Designing a minibinder against a Cohaesibacter Hpt domain

The chemical problem at this site is how to cover greasy side chains while satisfying the polar ones among them. The target, an Hpt domain-containing protein from Cohaesibacter, presents helices and a loop where leucines, a phenylalanine and a methionine lie alongside acids, arginines and glutamines. All structures and outcomes here come from computation, not measurement.

Target sequence: MAEADGDVIDLSHLDRQTMGDVSLQVEVLKLFAQQIQGKAEGLDAGRSDLRDFAHSIKGAARGIGALRVARAAEALEQCEGDAAALIEALKQEMRLAVVEVETILAARGAGV

Starting binder, 79 residues: MSLSKSEKLYRKLKKLARKFLKKVVTDEEEREKAQEYIEKRLERMGFLLEDIDEDDIDLDEFELIFRALYNRYRKEVSQ

Modelled complex:
């Protein structure tokens, strides 16, 4: 039985945030994928700014409708103990979001 | 009589765009030109996001959109 845990990217939200402007949507998705991929590479338990780092991931994710990433980032931001499992959970959601962005971009603008 | 939700959101989005541009652009004249460019697009966004409470948004949620708009502005003015 499948749970309703929501889309990786809420496309209705994204369409509204980009005002129905497809070329803007494409650019926002590219910027998001670049940012999230880079942040995932820098995400580790040793960061002295881990809470602020998680907050920034949450904001970017909420902005484009990546609500699963946002929830994982919030859990990490609010963590008061060992963050290792939450970091791995967030990294997993971030990887899924990048793949979904690449899928959407391929479907929309991979052609010549 | 209160402002519509879309008008309140548009006012908030204009303020957030200015905050973004202050982080990214040091030259005041360029900030003003970029702000004007972005504002023209934000009016439509306000109508499309009527169900969002303007008190619940901040810059983090719109930063990528503003950055994309600023990048487009730069391409158009740089020839």
């Amino acid at each position: 039985m499948a749970e309703a845990d929501g889309d990786v990217i809420d496309l209705s939200h994204l369409d509204r945030q980009t005002m129905g402007d497809v070329s803007l949507q494409v650019e926002v998705l590219k910027l998001f994928a670049q940012q999230i991929q880079g942040k995932a590479e820098g995400l580790d338990a040793g960061r002295s700014d881990l809470r602020d780092f998680a907050h920034s991931i949450k904001g970017a994710a909420r902005g484009i409708g990546a609500l699963r990433v946002a929830r994982a980032a919030e859990a990490l931001e609010q963590c008061e103990g060992d963050a290792a499992a939450l970091i791995e959970a967030l990294k997993q959601e971030m990887r899924l979001a990048v793949v979904e962005v690449e899928t959407i971009l391929a479907a929309r603008g991979a052609g010549v | 009589m209160s402002l519509s939700k879309s008008e309140k959101l548009y006012r908030k989005l204009k303020k957030l765009a200015r905050k973004f541009l202050k982080k990214v652009v040091t030259d005041e004249e360029e900030r003003e030109k970029a702000q004007e460019y972005i504002e023209k697009r934000l009016e439509r966004m306000g109508f499309l996001l009527e169900d969002i409470d303007e008190d619940d948004i901040d810059l983090d949620e719109f930063e990528l959109i503003f950055r994309a708009l600023y990048n487009r502005y730069r391409k158009e003015v740089s020839q």

The binder's second helix lays Arg44, Met45 and Leu48 against target Met19, and Leu49 against target Arg16 and Gln17. Its third helix supplies the rest, from Asp60 to Arg72, including a hydrogen bond from Asn71 to target Glu27. Each design is built on the current lead, initially this starting binder, and compared with it. All changes are to the binder.

The first design changes isoleucine 65 to serine and alanine 68 to tyrosine, and is strongly disfavored by the calculation. In the lead, Ile65 rests against target Gln17 and Ala68 against target Glu27; the variant cannot be placed reliably. Serine removes nonpolar surface while tyrosine adds a ring where a methyl sufficed, and either could spoil the fit.

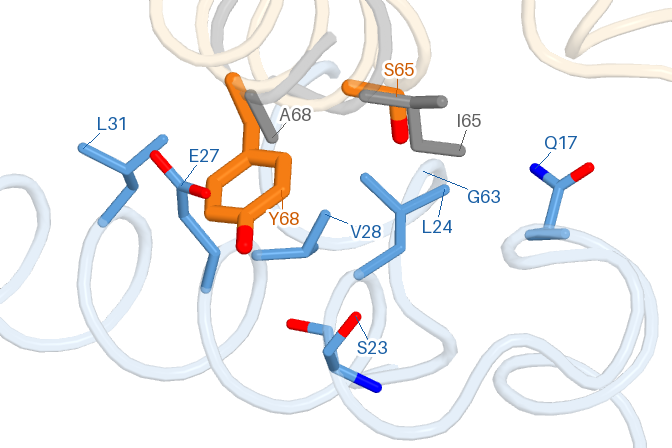
Positions 65 and 68 with the variant laid onto the lead's pose, old side chains gray, new ones orange, and target residues, including Gln17 and Glu27, blue. These views use one predicted model apiece and draw its polar contacts as dashes; the text follows the consensus of the predictions, so the two can differ.

Changing glutamate 61 to tryptophan, isoleucine 65 to leucine and arginine 72 to serine is predicted to be harmless, with no real gain. The binder shifts, giving up salt bridges to target Arg62 and Asp21 and a hydrogen bond to target Ser23. Trp61 now lies against target Gln17, Gly63 and Ile64, and Leu65 against target Leu24. New packing may offset the lost polar contacts, but the lead stays.

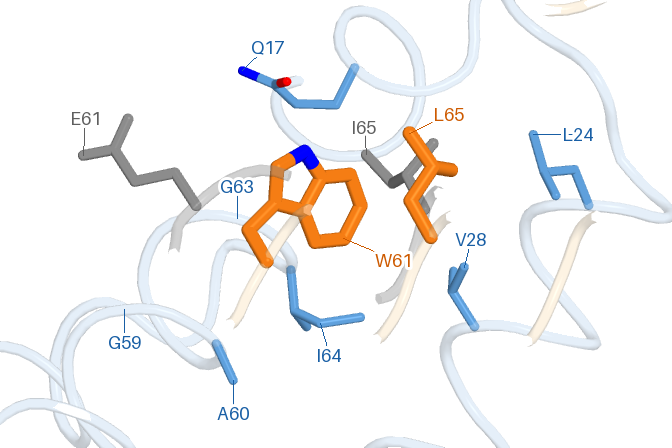
Glutamate 61 to tryptophan and isoleucine 65 to leucine, with target Gln17, Leu24, Gly63 and Ile64.

With aspartate 60 to lysine and isoleucine 65 to glutamate, predicted affinity decreases sharply. Their contacts with target Gly59 and Gln17, respectively, give way to an uncertain pose. Like the earlier serine, glutamate makes position 65 polar, and burying its charge would be costly, although the lysine may contribute.

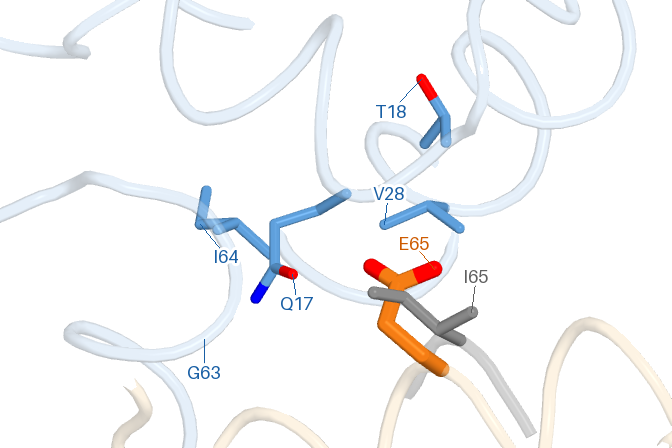
Isoleucine 65 to glutamate, laid onto the lead's pose beside target Gln17, Val28 and Ile64.

Leucine 49 to lysine, alanine 68 to methionine and leucine 69 to phenylalanine together are expected to hurt badly. No dependable arrangement emerges to replace their contacts with target Arg16 and Gln17, Glu27, and Leu24, respectively. Lysine would bring positive charge near that arginine, and the other changes add bulk to the contact face of the third helix.

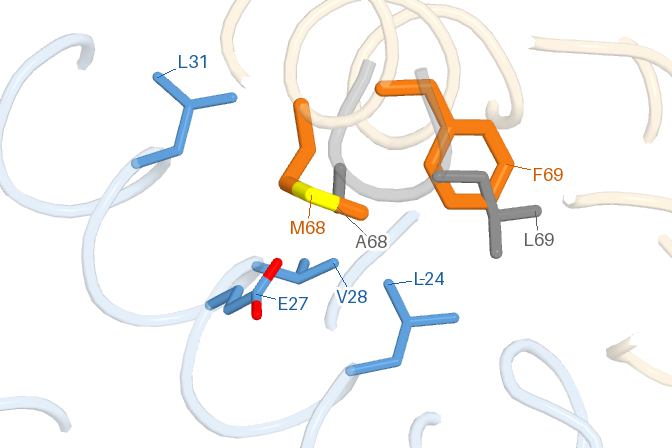
Alanine 68 to methionine and leucine 69 to phenylalanine, with target Leu24, Glu27, Val28 and Leu31.

The next design takes leucine 48 to tryptophan and leucine 64 to phenylalanine, and is predicted to weaken binding greatly. Trp48 leaves target Met19 for Arg16 and Gln17. Phe64 keeps target Leu31 and Phe32 and also reaches Gln35 and Ala60. Touching more of the target need not mean fitting it better, and these rigid rings may be too large.

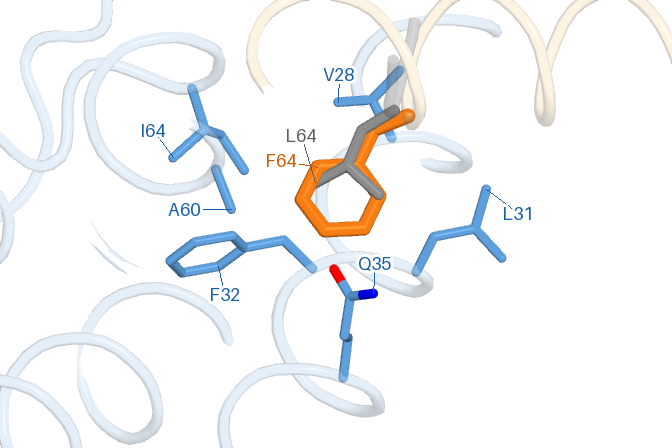
Leucine 64 to phenylalanine, with target Leu31, Phe32, Gln35 and Ala60.

The calculation disfavors leucine 48 to phenylalanine combined with glutamate 61 to proline. Phe48 still meets target Met19, but Pro61 only grazes the target and cannot form the salt bridge to its Arg62. Unlike tryptophan, proline offers little packing in exchange, which may explain the difference.

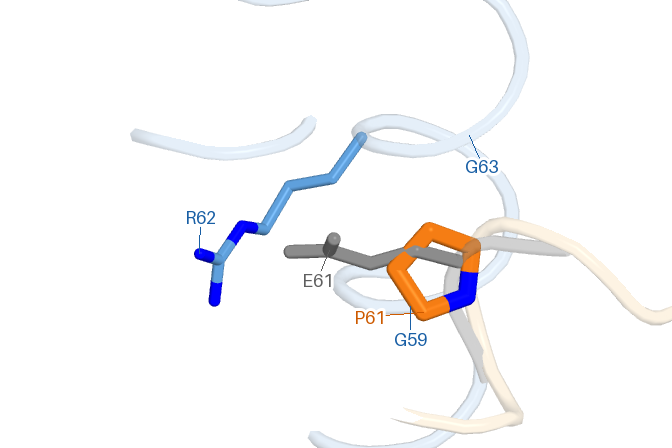
Glutamate 61 to proline, with target Gly59, Arg62 and Gly63.

Isoleucine 52 to glutamate, aspartate 58 to glutamate and aspartate 60 to serine are together predicted to strengthen binding. Loop residue 52 makes no consistent target contact before or after, and Ser60 sits on target Gly59 as the aspartate did. Glu58, also in the loop, gains a hydrogen bond to target His55, plausibly through its extra methylene of reach, though its share of the gain is not isolated. This becomes the current lead, with all three changes carried forward.

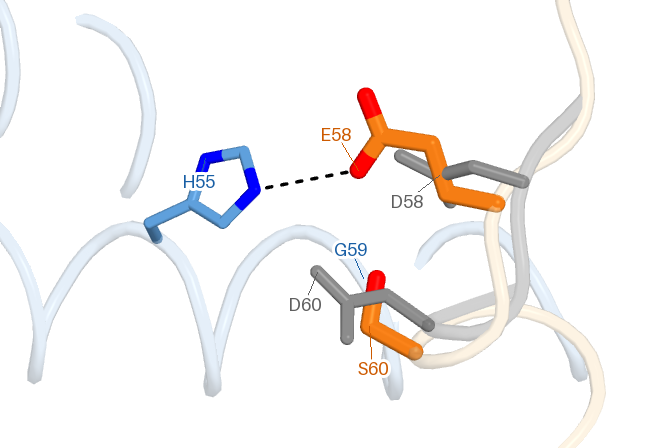
Aspartate 58 to glutamate and aspartate 60 to serine, with target His55 and Gly59.

A design with glutamate 61 to aspartate, leucine 64 to methionine and arginine 72 to glutamate is predicted to be very harmful. Asp61 keeps the salt bridge to target Arg62, but Met64 slides off target Leu31 toward Gln35 and Ala60. Glu72 loses target Asp21 and Ser23, and its charge would be expected to repel that aspartate. Binder Arg41 pairs with Asp21 instead, apparently without making up the loss.

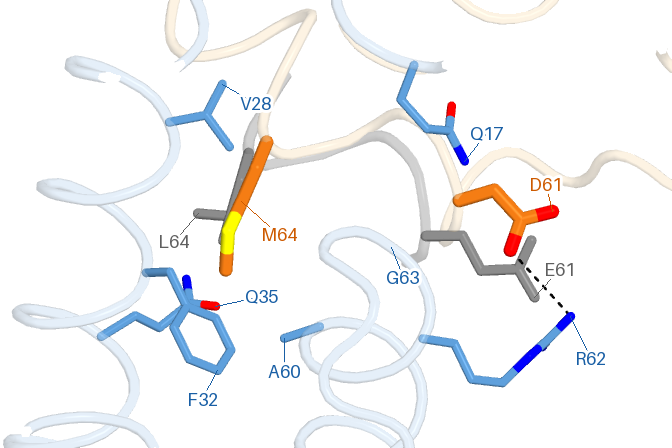
Glutamate 61 to aspartate and leucine 64 to methionine, with target Phe32, Gln35, Ala60 and Arg62.

Predicted affinity decreases when leucine 69 goes to arginine and arginine 72 to leucine. Arg69 takes over the salt bridge to target Asp21 and still touches target Leu24, while Leu72 lies against target Ser23 and Leu24. The hydrogen bond to Ser23 disappears, as do the contacts of binder Arg41 with target Met19 and binder Ser60 with target Gly59. The same chemical groups seem to fit less well in swapped positions.

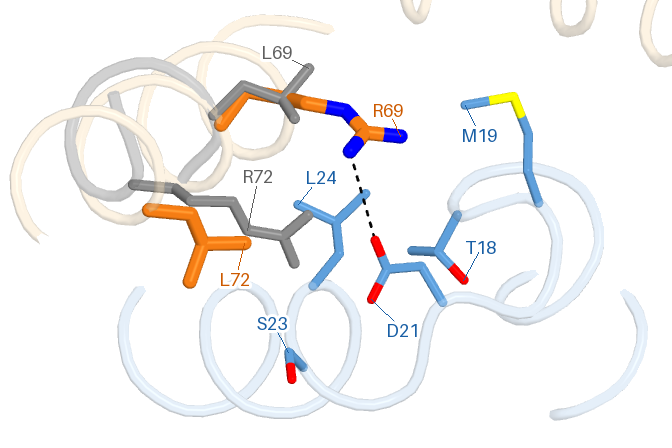
Leucine 69 to arginine and arginine 72 to leucine, with target Asp21, Ser23 and Leu24.

Tyrosine 10 to phenylalanine, leucine 69 to phenylalanine and arginine 72 to glutamine are jointly expected to hurt. Position 10, on the first helix, has no stable target contact either way. Phe69 keeps target Leu24 and adds Met19, but neutral Gln72 merely brushes the surface, forfeiting the bonds to target Asp21 and Ser23. The added ring apparently does not repay that loss.

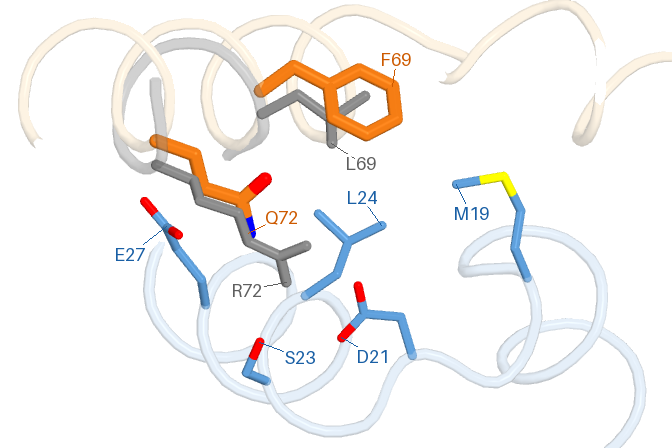
Leucine 69 to phenylalanine and arginine 72 to glutamine, with target Met19, Asp21, Ser23 and Leu24.

Changing arginine 44 to histidine, isoleucine 65 to leucine and leucine 69 to isoleucine leaves predicted affinity about level. His44 loses the arginine's packing and hydrogen bond to the backbone of target Met19, and binder Arg41 lets go of Met19 too. Leu65 moves from target Gln17 to Thr18 and Leu24, while Ile69 stays on Leu24. These isomer swaps preserve size and greasiness, probably why they are tolerated. The lead is unchanged.

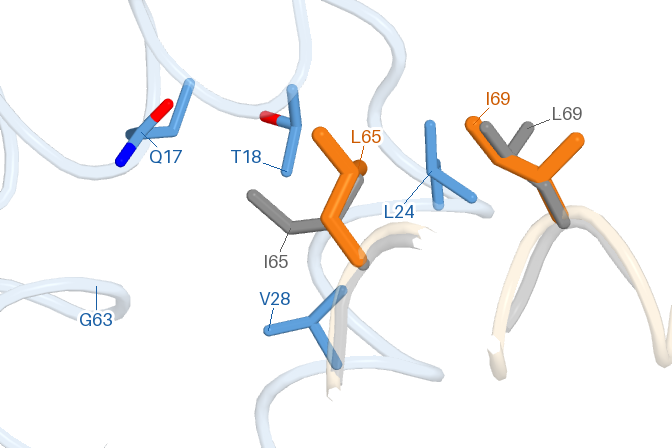
Isoleucine 65 to leucine and leucine 69 to isoleucine, with target Gln17, Thr18 and Leu24.

The combination of glutamate 58 to lysine, glutamate 61 to glutamine and phenylalanine 62 to proline is heavily disfavored by the calculation. The hydrogen bond to target His55, the salt bridge to target Arg62 and the ring's contact with target Gln17 all go, and binder Ser60 leaves target Gly59. Stripping both acids near a target arginine is probably costly, and proline may also distort the helix.

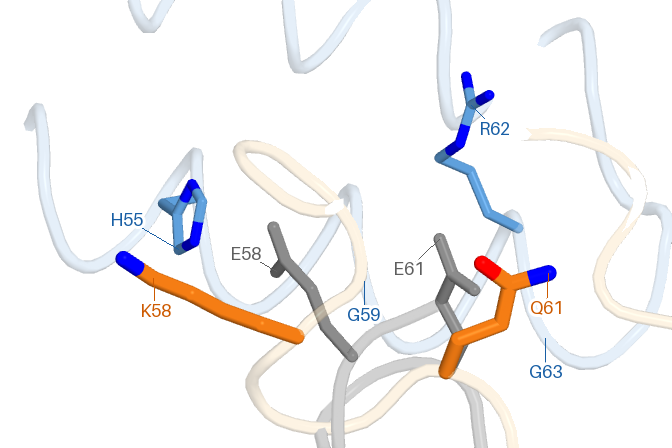
Glutamate 58 to lysine and glutamate 61 to glutamine, with target His55, Gly59 and Arg62.

Glutamate 61 to methionine, arginine 67 to leucine and leucine 69 to alanine are predicted to weaken binding severely. The variant has no trustworthy placement, so only the old contacts offer clues. Methionine cannot form a salt bridge with target Arg62, and alanine would cover little of target Leu24. The effect of Leu67, where arginine lay against target Leu31, cannot be separated from these.

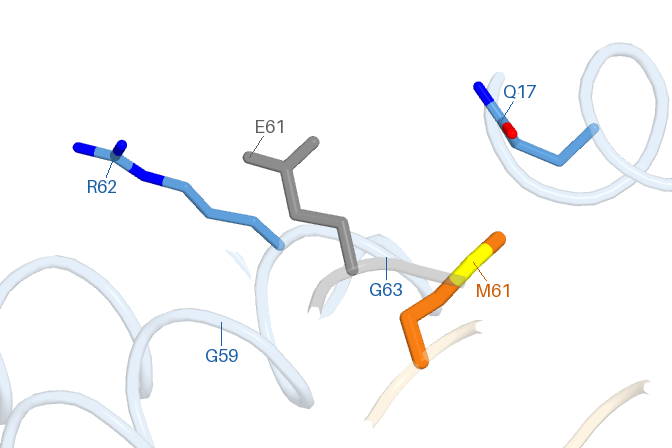
Glutamate 61 to methionine, with target Gln17, Gly59, Arg62 and Gly63.

Pairing methionine 45 to leucine with leucine 64 to arginine is expected to hurt a great deal. The binder adopts a different pose, with residue 45 on target Val28 instead of Met19. Arg64 abandons target Leu31 and Phe32 for a salt bridge with Glu27, close to the like charge of target Lys30. A charged group probably cannot settle on the nonpolar patch that leucine covered.

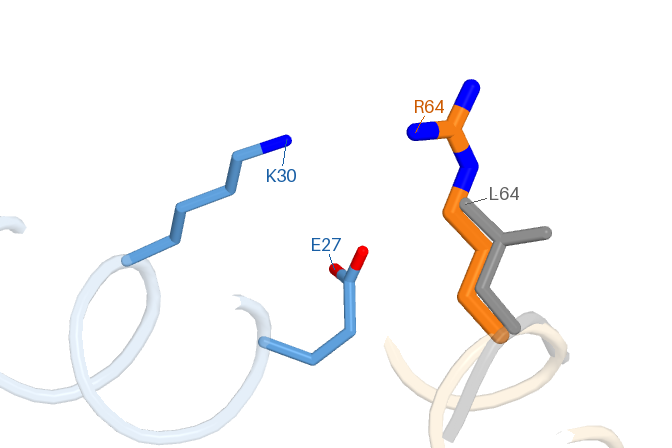
Leucine 64 to arginine beside target Glu27 and Lys30, with the old binder laid onto the new pose.

Next, aspartate 56 to glutamine, phenylalanine 62 to glycine and alanine 68 to methionine produce a steep decrease in predicted affinity. Again the pose is unresolved. Asp56 had no regular target contact, whereas glycine removes the ring that met target Gln17 and may loosen the helix. Position 68, beside target Glu27, has now been enlarged in three designs without a credible pose, suggesting little room there.

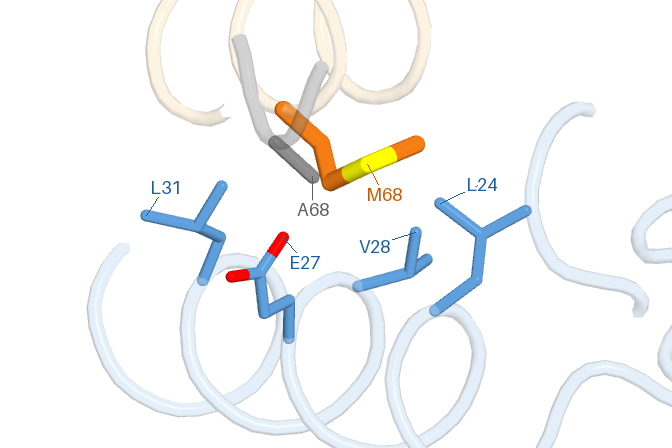
Alanine 68 to methionine, with target Leu24, Glu27, Val28 and Leu31.

Methionine 45 to leucine together with arginine 67 to glutamine is favored by the calculation. Leu45 keeps target Met19 and adds Gln17, while Gln67 stays against target Leu31, perhaps a more comfortable neighbor for an uncharged residue. Both changes enter the current lead. Since Leu45 is acceptable here, Arg64 looks the likelier culprit in their earlier pairing.

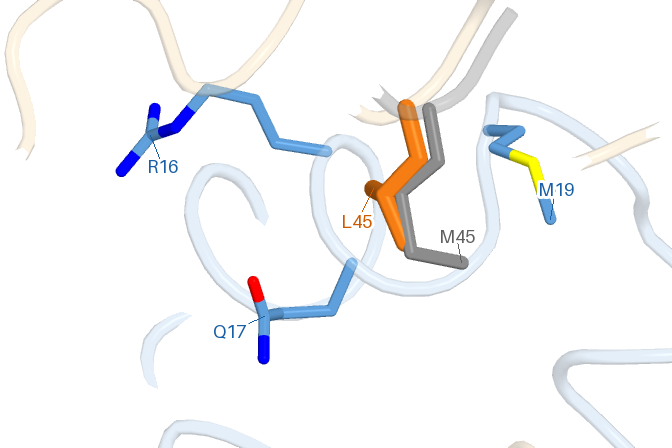
Methionine 45 to leucine, with target Arg16, Gln17 and Met19.

Arginine 44 to lysine, leucine 48 to isoleucine and lysine 75 to arginine are predicted to be neither helpful nor harmful. Lys44 trades the hydrogen bond to target Met19 for packing, and Ile48 keeps Met19 while adding packing and a backbone hydrogen bond to target Arg16. Binder Asp51 also pairs with Arg16, and Arg75, previously out of contact, just reaches target Glu27. Binder Glu61 loses its packing against target Arg62. The gains and losses seem to cancel, and the lead stands.

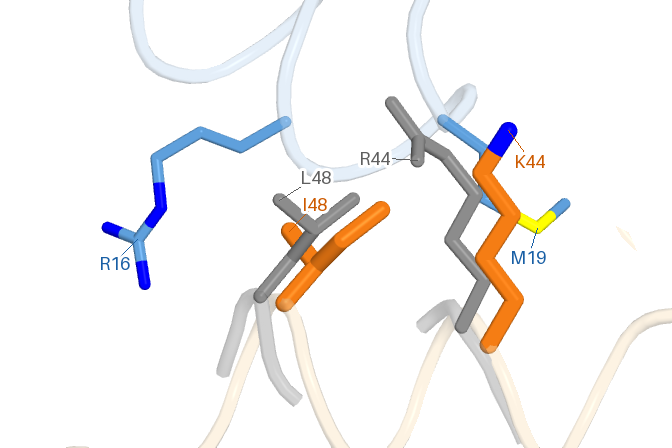
Arginine 44 to lysine and leucine 48 to isoleucine, with target Arg16 and Met19.

The best design overall therefore carries Leu45, Glu52, Glu58, Ser60 and Gln67. It has a confidently modelled interface and is strongly favored over the start by the calculation.

Final binder: MSLSKSEKLYRKLKKLARKFLKKVVTDEEEREKAQEYIEKRLERLGFLLEDEDEDDIELSEFELIFQALYNRYRKEVSQ

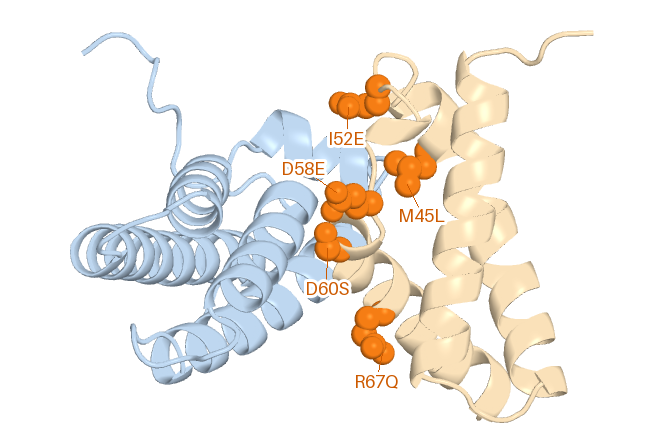
The final complex, with the target pale blue, the binder pale orange and side chains that differ from the start as orange spheres.

For this target, the predictions favor a close-fitting aliphatic face on the binder's third helix: leucine at 64 against target Leu31 and Phe32, isoleucine or leucine at 65 and 69 near target Gln17 and Leu24, and a small alanine at 68. On the second helix, they favor leucine at 45 and leucine or isoleucine at 48 around target Met19, while the hydrogen bond from Arg44 appears dispensable.

Around this core they favor matched polar groups: Glu58 for target His55, Glu61 for target Arg62, and Arg72 for target Asp21 and Ser23, with neutral Ser60 and Gln67 alongside. The salt bridges from 61 and 72 are given up without predicted cost only where tryptophan at 61 comes with new packing. Although changes always come in groups, the patterns argue against rings at 48, 64 or 69, extra bulk at 68, polar or charged residues at 64, 65 or 69, an acid at 72, and proline or glycine near the start of the third helix.